Target, the chromosomal replication initiator DnaA from Streptococcus: MMNNTGLDNKYQLKNFLEKDGNDLAKKGAVAVVENLGLQYNPLYIYGESGSGKTHLLQAIGNKVLENNPEKRVKYISAENLLENELEIQKVRSEEFDLLIVDDIQVLGEKDDMIQEKFFNLFNSQHIKNKQIVLSGDSEPDQLKNVQSRLIVRFKWGMTACLTSLEK

Starting minibinder, 71 residues: PSVEDFERLIEQLKQAKNIKEAKALFYEFMSLIDQVMAEYPTTHPKVIRVYELAEEFRILYQEFILEQLAQ

Predicted starting complex, target first:
């Protein structure tokens, strides 16, 4: 692991898979790990705060690296990625095999220039069969102030709701 | 681009033989979507119809990928 992944190793996929529920999110996570870049690209996970989205996103990244240590994996919050165009370009130039962006609803707070730069990052990643995993606070169609062309792309792979375990 | 253009790509997807062909059709489909959305507001009947066709294309595409990976 020579590059800065942004991953915390405490988040493990096996712990998520052992819990009851969230069958669609589990299916998406396993497919991403097993068929990186080909099946369900992007994987879009949404749910309320505290539903375990960050746990699942980072667990996917950790499992990919466990299976293939040579893969280039990046976890980054949308707040940090979208702070300015230079950070977006930096991530684009590194050509990660797996790019994980947490809390993508932050896009709606950004102007069209930033959203266009993210659009270009998304496309450059996707066309090269590089995996994208996203989280949001709501399903793609409910994201506020996000460009329609991005919404269509967020829906293209798999969209799964993540809910806390029932009592 | 016309609604017929999207319908033609859907028919071509049904005839795709491998993942490479299906991905090429996906990017053509996305390019046409981008053009329509640049020209019309989201409430326009053409955009609404294109969204319906996009959902159909997405479902067929995902089914095709699953079939290819199962082989």
């Amino acid at each position: 692991m020579m590059n800065n992944t942004g991953l915390d190793n405490k988040y493990q996929l096996k712990n998520f898979l052992e819990k009851d529920g969230n069958d669609l999110a589990k299916k998406g996570a396993v497919a991403v790990v097993e068929n990186l870049g080909l099946q369900y690209n992007p994987l879009y996970i949404y749910g309320e705060s505290g539903s375990g989205k960050t746990h699942l996103l980072q667990a996917i990244g950790n499992k990919v690296l466990e299976n293939n240590p040579e893969k280039r994996v990046k976890y980054i919050s949308a707040e940090n990625l979208l702070e300015n165009e230079l950070e977006i370009q930096k991530v684009r130039s590194e050509e990660f095999d797996l790019l994980i962006v947490d809390d993508i609803q932050v896009l709606g707070e950004k102007d069209d220039m930033i959203q266009e730069k993210f659009f270009n990052l998304f496309n450059s990643q996707h066309i090269k069969n590089k995996q994208i995993v996203l989280s949001g606070d709501s399903e793609p169609d409910q994201l506020k102030n996000v460009q329609s062309r991005l919404i269509v792309r967020f829906k293209w792979g798999m969209t799964a709701c993540l809910t806390s375990l029932e009592k | 681009p016309s609604v017929e253009d999207f319908e033609r790509l859907i028919e071509q997807l049904k005839q795709a033989k491998n993942i490479k062909e299906a991905k090429a059709l996906f990017y053509e489909f996305m390019s046409l979507i981008d053009q329509v959305m640049a020209e019309y507001p989201t409430t326009h009947p053409k955009v609404i119809r294109v969204y319906e066709l996009a959902e159909e294309f997405r479902i067929l595409y995902q089914e095709f990928i699953l079939e290819q990976l199962a082989q």

The site on the target includes helical residues H126, I127, S148, R149, V152, R153 and W156, and loop residues N35, L38, Q39, Y40, N129 and G157. The binder meets it with helices 2 and 3. None of these binders has been made or assayed, so structures and outcomes alike are computed. Each round mutates the best binder so far, called the incumbent.

Round 1. Is R58K a gain, a loss or neutral for predicted binding?

Prediction: Neutral. Binder R58, on helix 3, rests against target W156, and lysine does the same. Both carry a positive charge on a long aliphatic stem, which may make them interchangeable here. The starting design remains the incumbent.

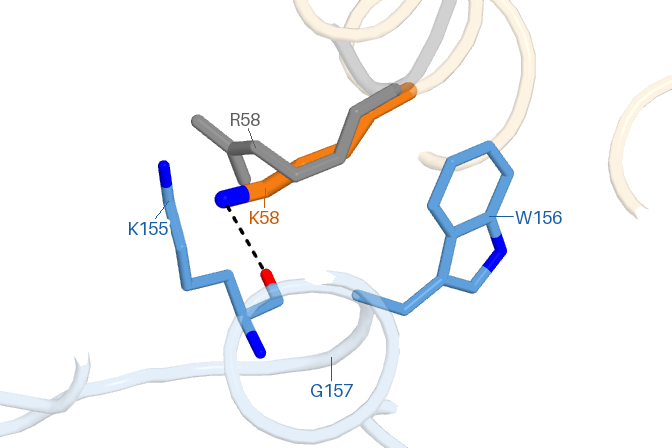
R58K beside target K155, W156 and G157, with the old side chain gray, the new one orange and target residues blue. Only one of the repeated predictions is pictured each time, with dashes for its possible hydrogen bonds; the text goes by what most predictions agree on, which may be fewer bonds.

Round 2. How does F57A/L69P stack up against the incumbent?

Prediction: Far behind it. In the incumbent's helix 3, F57 lies against target W156 and L69 against target N35 and Q39. The variant cannot be placed reliably on the target. Losing an aromatic ring and putting proline in a helix are both plausible causes, and this round cannot separate them.

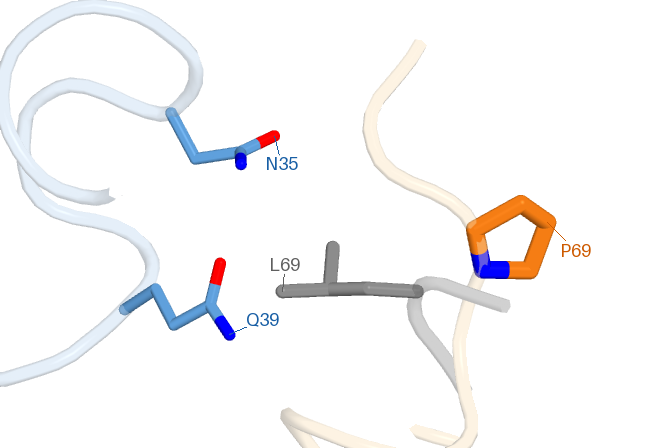
L69P with target N35 and Q39.

Round 3. Is Q62Y/L66A expected to bind the target worse?

Prediction: No, better. Binder Q62 touches target Y40 and hydrogen-bonds to the W156 backbone. Tyrosine spreads across target Q39, Y40, W156 and G157 and bonds to the N41 backbone instead. A turn along helix 3, alanine gives up most of L66's contact with Q39. Neither mutation is isolated, and both carry forward.

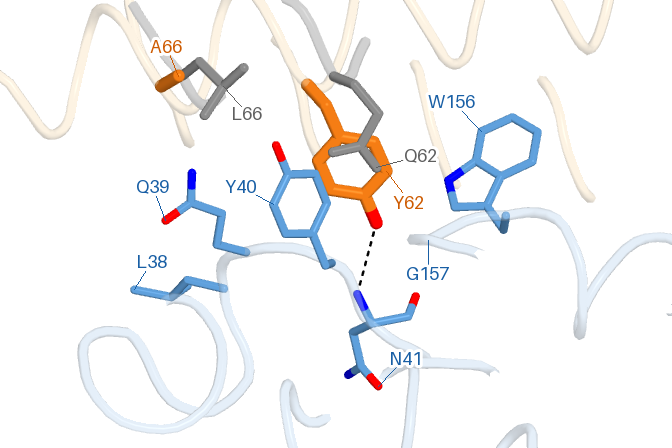
Q62Y/L66A with target L38, Q39, Y40, N41, W156 and G157.

Round 4. Does Y62L improve modelled binding?

Prediction: Yes, and L62 joins the incumbent. Leucine keeps only the packing against target Y40, giving up tyrosine's wider reach and hydrogen bond, while binder I65 now meets target Q39. A smaller side chain may let helix 3 settle differently, though the contacts alone do not explain the gain.

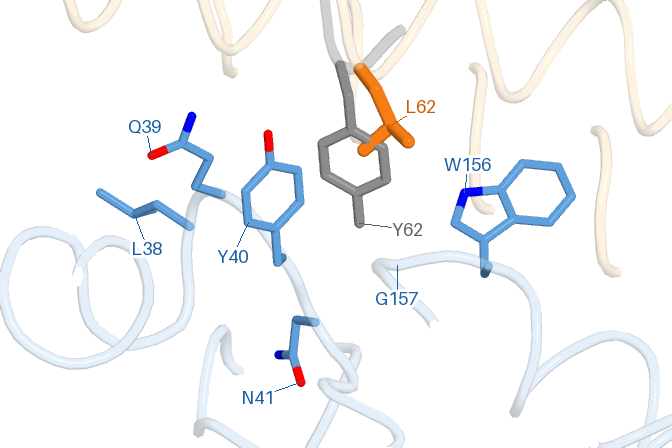
Y62L among target L38, Q39, Y40, N41, W156 and G157.

Round 5. How does computed binding shift, if at all, with F26N?

Prediction: It shifts upward. On helix 2, F26 leans on target H126 and W156, whereas asparagine both touches W156 and hydrogen-bonds to it. Binder K23, M30 and I33 gain contacts with target L38, H126 and W156, respectively, while M30 leaves V152 and L62 eases off Y40. The benefit may lie in this wider repacking as much as in the new bond. N26 is kept.

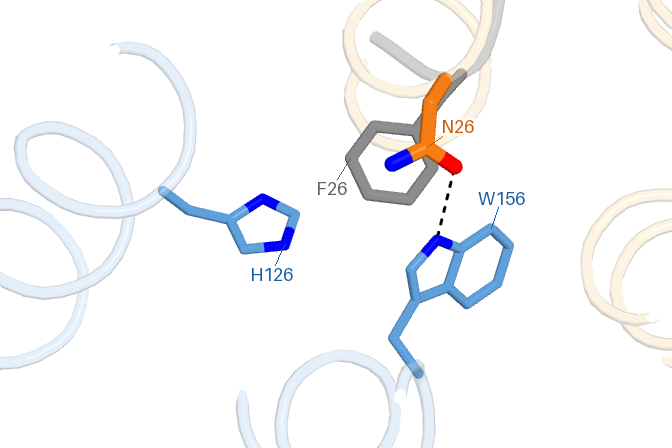
F26N with target H126 and W156.

Round 6. Does L62Y clear the bar of being at least as good as the incumbent?

Prediction: No, it falls short. L62 now only grazes the target, while tyrosine engages Q39, Y40 and G157 and bonds to the N41 backbone. Binder I65 gains target L38, but K23 loses target L38 and N129, and L69 loses Q39. Fitting the ring in seems to cost contacts elsewhere.

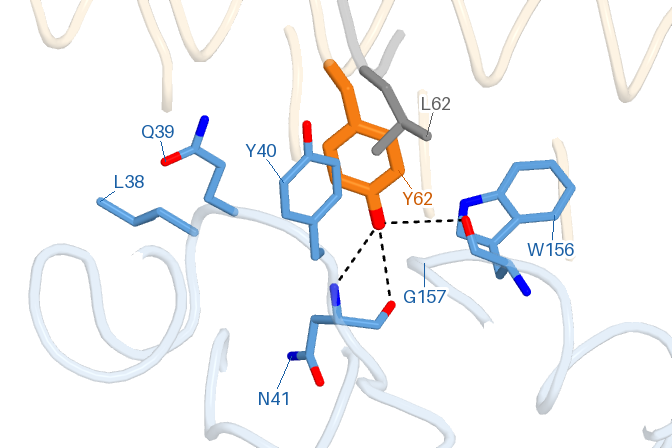
L62Y with target L38, Q39, Y40, N41, W156 and G157.

Round 7. Should D34E be labelled a gain, a loss or neutral?

Prediction: A large loss. D34, on helix 2, forms a salt bridge with target R153, and the glutamate variant has no dependable bound structure. The charge is unchanged, so the extra methylene may upset the geometry of the pair.

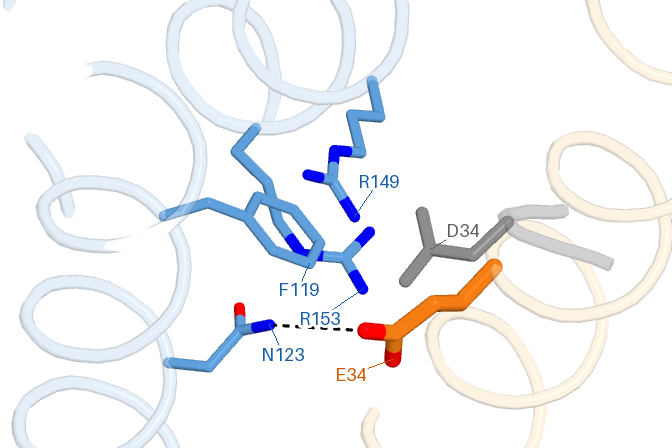
D34E near target F119, N123, R149 and R153.

Round 8. Where does K23S stand against the incumbent?

Prediction: Roughly level, so K23 stays. This helix 2 lysine touches target L38 and N129 and hydrogen-bonds to N129 and the G37 backbone. Serine hardly reaches N129. Lysine's contacts may only just repay the cost of immobilizing a long, charged side chain.

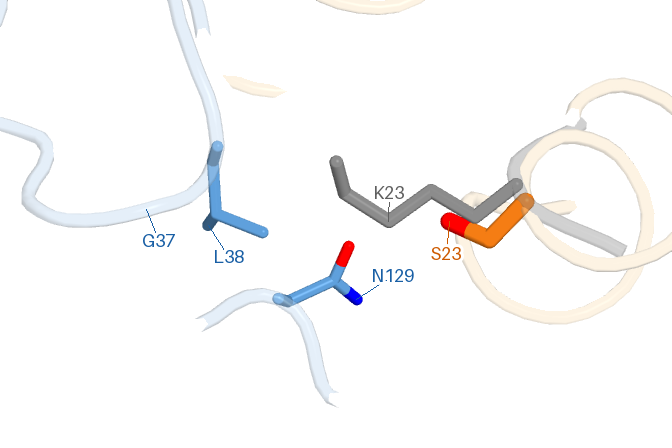
K23S with target G37, L38 and N129.

Round 9. Is Y27T/F57D likely to bind worse?

Prediction: Yes, far worse. Threonine keeps Y27's contact with target I127, but aspartate at 57 all but loses target W156. Binder N26 also loses its hydrogen bond to W156, and I33 and A54 their packing against it. A charge in this hydrophobic cluster is the likelier cause, although neither mutation is tried alone.

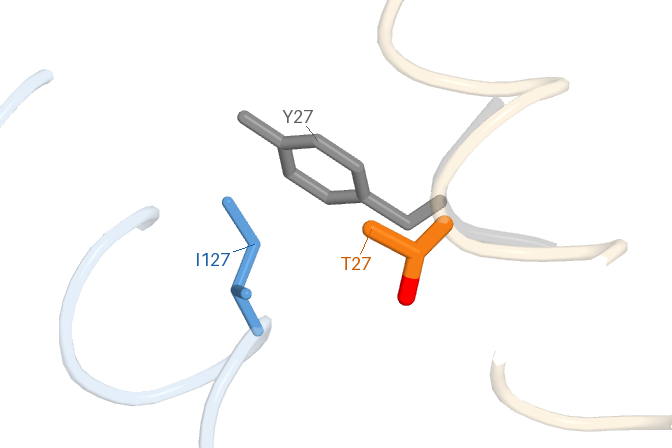
Y27T with target I127.

Round 10. Does K23Q improve predicted binding?

Prediction: Yes, and Q23 carries forward. Glutamine keeps the packing and hydrogen bond with target N129 but drops lysine's contacts with G37 and L38. Binder L69 also leaves L38. Perhaps glutamine holds N129, which serine scarcely reaches, without the cost of partly burying a charge.

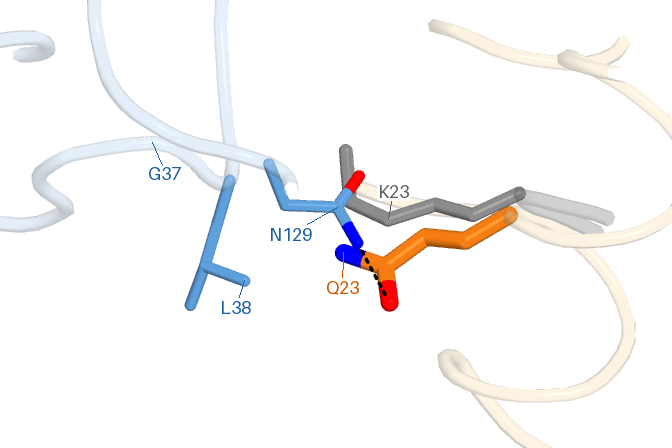
K23Q beside target G37, L38 and N129.

Round 11. Which way, if any, does N26M move modelled binding?

Prediction: It hardly moves, and N26 stays. Methionine trades the hydrogen bond to target W156 for packing against H126 and W156. Binder Y27 gains packing and hydrogen bonds with H126, while F29 and I33 come away from W156 and Q23 sits less closely against N129. These changes appear to cancel.

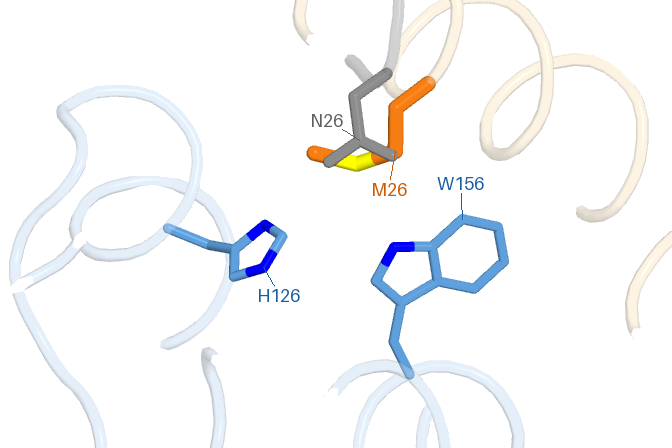
N26M with target H126 and W156.

Round 12. Is M37N at least as good as the incumbent?

Prediction: No, it is worse. M37, on helix 2, covers target S148, R149 and V152, and asparagine only brushes them. A short polar side chain is probably a poor partner for valine and the aliphatic stem of arginine.

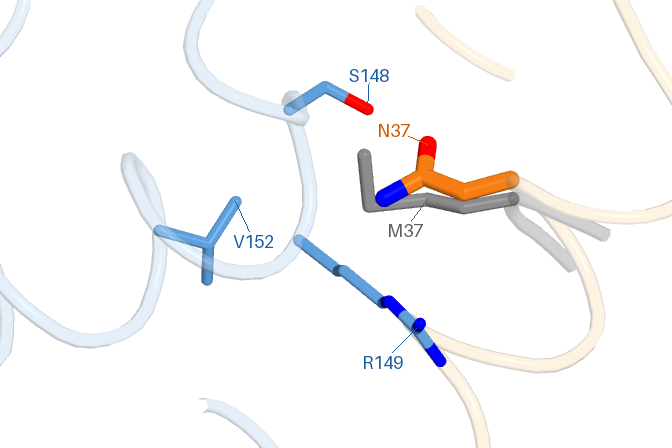
M37N with target S148, R149 and V152.

Round 13. Does Y27F/Y51W count as a gain, a loss or neutral?

Prediction: A large loss. Phenylalanine keeps target I127 and adds H126, while tryptophan on helix 3 meets target V152 as Y51 does. Binder L62 gains target Y40, but M37 loses S148 and V152. The bulkier W51 might displace M37, though the paired mutations leave the cause open.

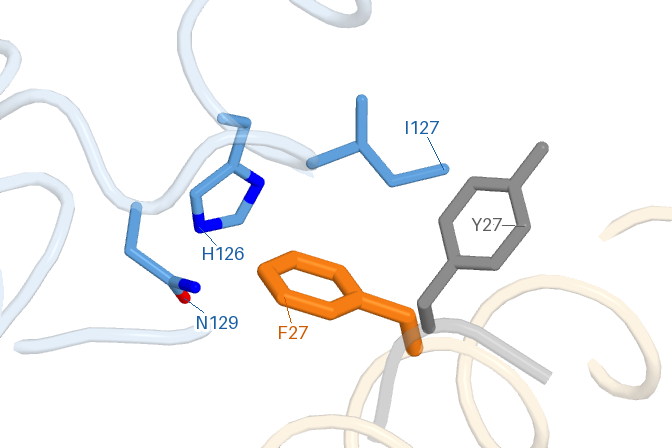
Y27F with target H126, I127 and N129.

Round 14. How does M37L compare with the incumbent?

Prediction: It comes out ahead and is kept. Leucine retains target S148 and R149 but lacks methionine's contact with V152, so added contact is not the explanation. It may help by staying hydrophobic while having less flexibility to lose.

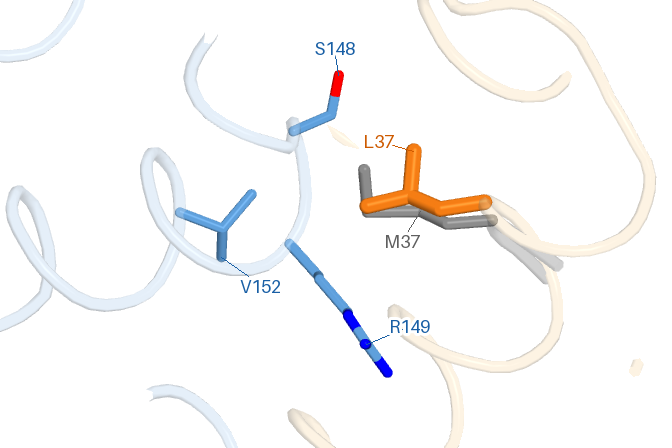
M37L beside target S148, R149 and V152.

Round 15. With Q23 and L37 now in the binder, is L62Y expected to bind worse?

Prediction: No, about equally, and L62 stays. Tyrosine again replaces leucine's glancing contacts with packing on target Q39, Y40 and G157 and a bond to the N41 backbone, and binder I65 gains target L38. The losses at binder positions 23 and 69 in round 6 do not recur, which suggests that tyrosine's cost depends on the surrounding sequence.

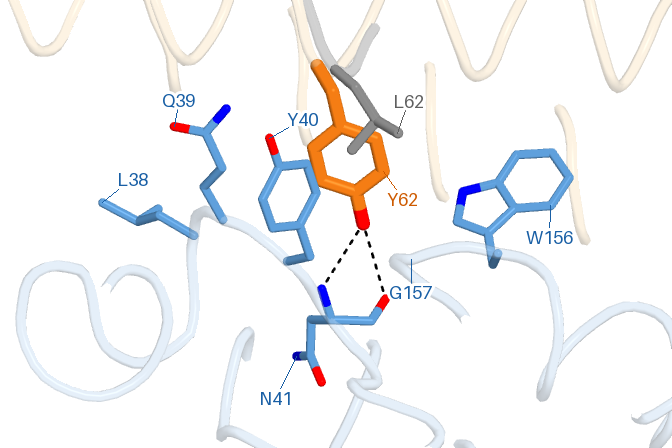
L62Y among target L38, Q39, Y40, N41, W156 and G157.

Round 16. Does R58I improve computed binding?

Prediction: No, it makes it far worse. R58 here lies along target W156 and hydrogen-bonds to the G157 backbone. Isoleucine still touches W156 but cannot make that bond, and binder F57 loses W156, although L62 gains target Y40. Given lysine's earlier tie, length and a charged tip probably matter.

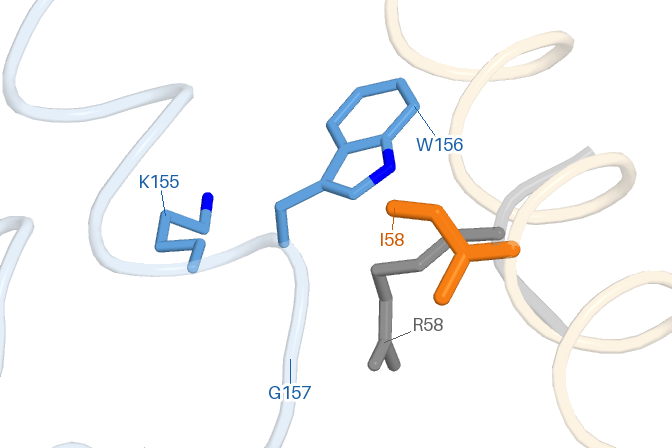
R58I with target K155, W156 and G157.

Round 17. How, if at all, does Y27Q shift predicted binding?

Prediction: There is no appreciable shift, so Y27 stays. Glutamine preserves this helix 2 position's contact with target I127 and adds a hydrogen bond to the H126 backbone. An aromatic ring seems dispensable here.

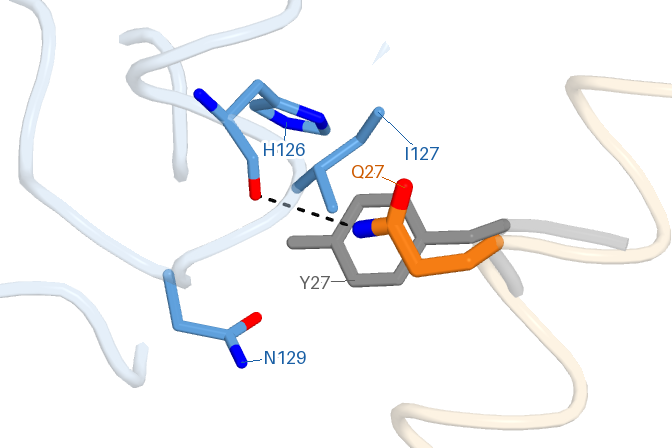
Y27Q with target H126, I127 and N129.

Round 18. Does A54G meet the standard set by the incumbent?

Prediction: Yes, it matches it, though A54 is retained. Glycine removes the methyl group that helix 3 sets against target W156, and binder F57 also loses its W156 contact. The contacts do not explain why this costs so little.

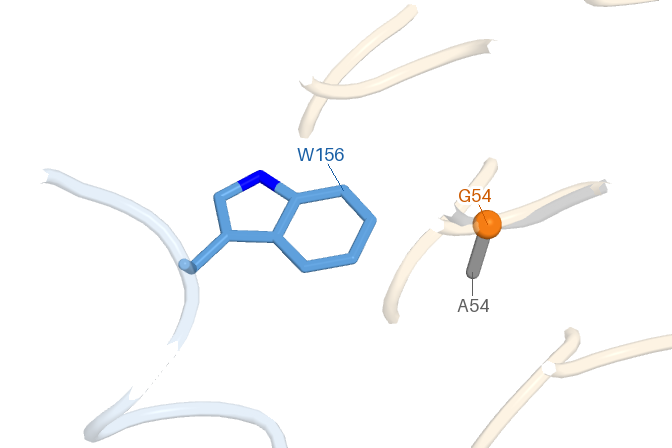
A54G with target W156.

The best design overall comes from round 14. It carries K23Q/F26N/M37L/Q62L/L66A, has a confidently modelled interface and is predicted to bind far better than the start.

Final sequence: PSVEDFERLIEQLKQAKNIKEAQALNYEFMSLIDQVLAEYPTTHPKVIRVYELAEEFRILYLEFIAEQLAQ

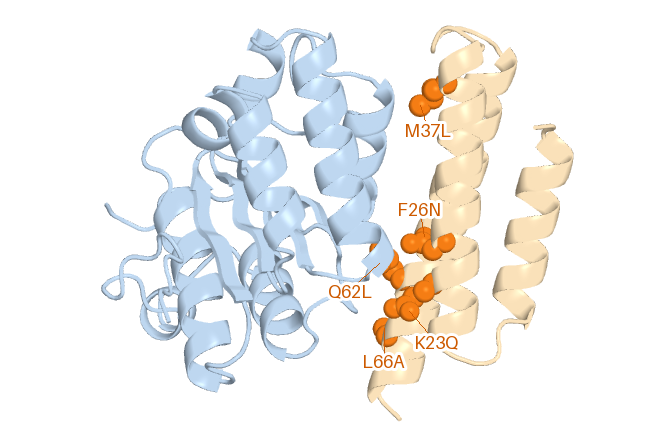
The whole final complex, with the target pale blue, the binder pale orange and side chains that differ from the start as orange spheres.

The predictions favor a binder that surrounds target W156, here with N26, F29, M30, I33, A54, F57 and R58, and pairs an aspartate at 34 with target R153. At binder position 26, asparagine does better than phenylalanine, and methionine about matches asparagine. Position 58 suits a long, positive side chain.

Around that center, the models prefer leucine at 37 against target S148 and R149, and glutamine at 23 against target N129. Binder position 27 accepts tyrosine or glutamine against target I127, and 54 accepts alanine or glycine. At 62, leucine matches or beats tyrosine despite touching less of the target.

The predictions argue against glutamate at 34, asparagine at 37 and isoleucine at 58. They also disfavor F57A/L69P, Y27T/F57D and Y27F/Y51W, so keeping binder Y51, F57 and L69 is the cautious choice, although that evidence comes only from paired mutations.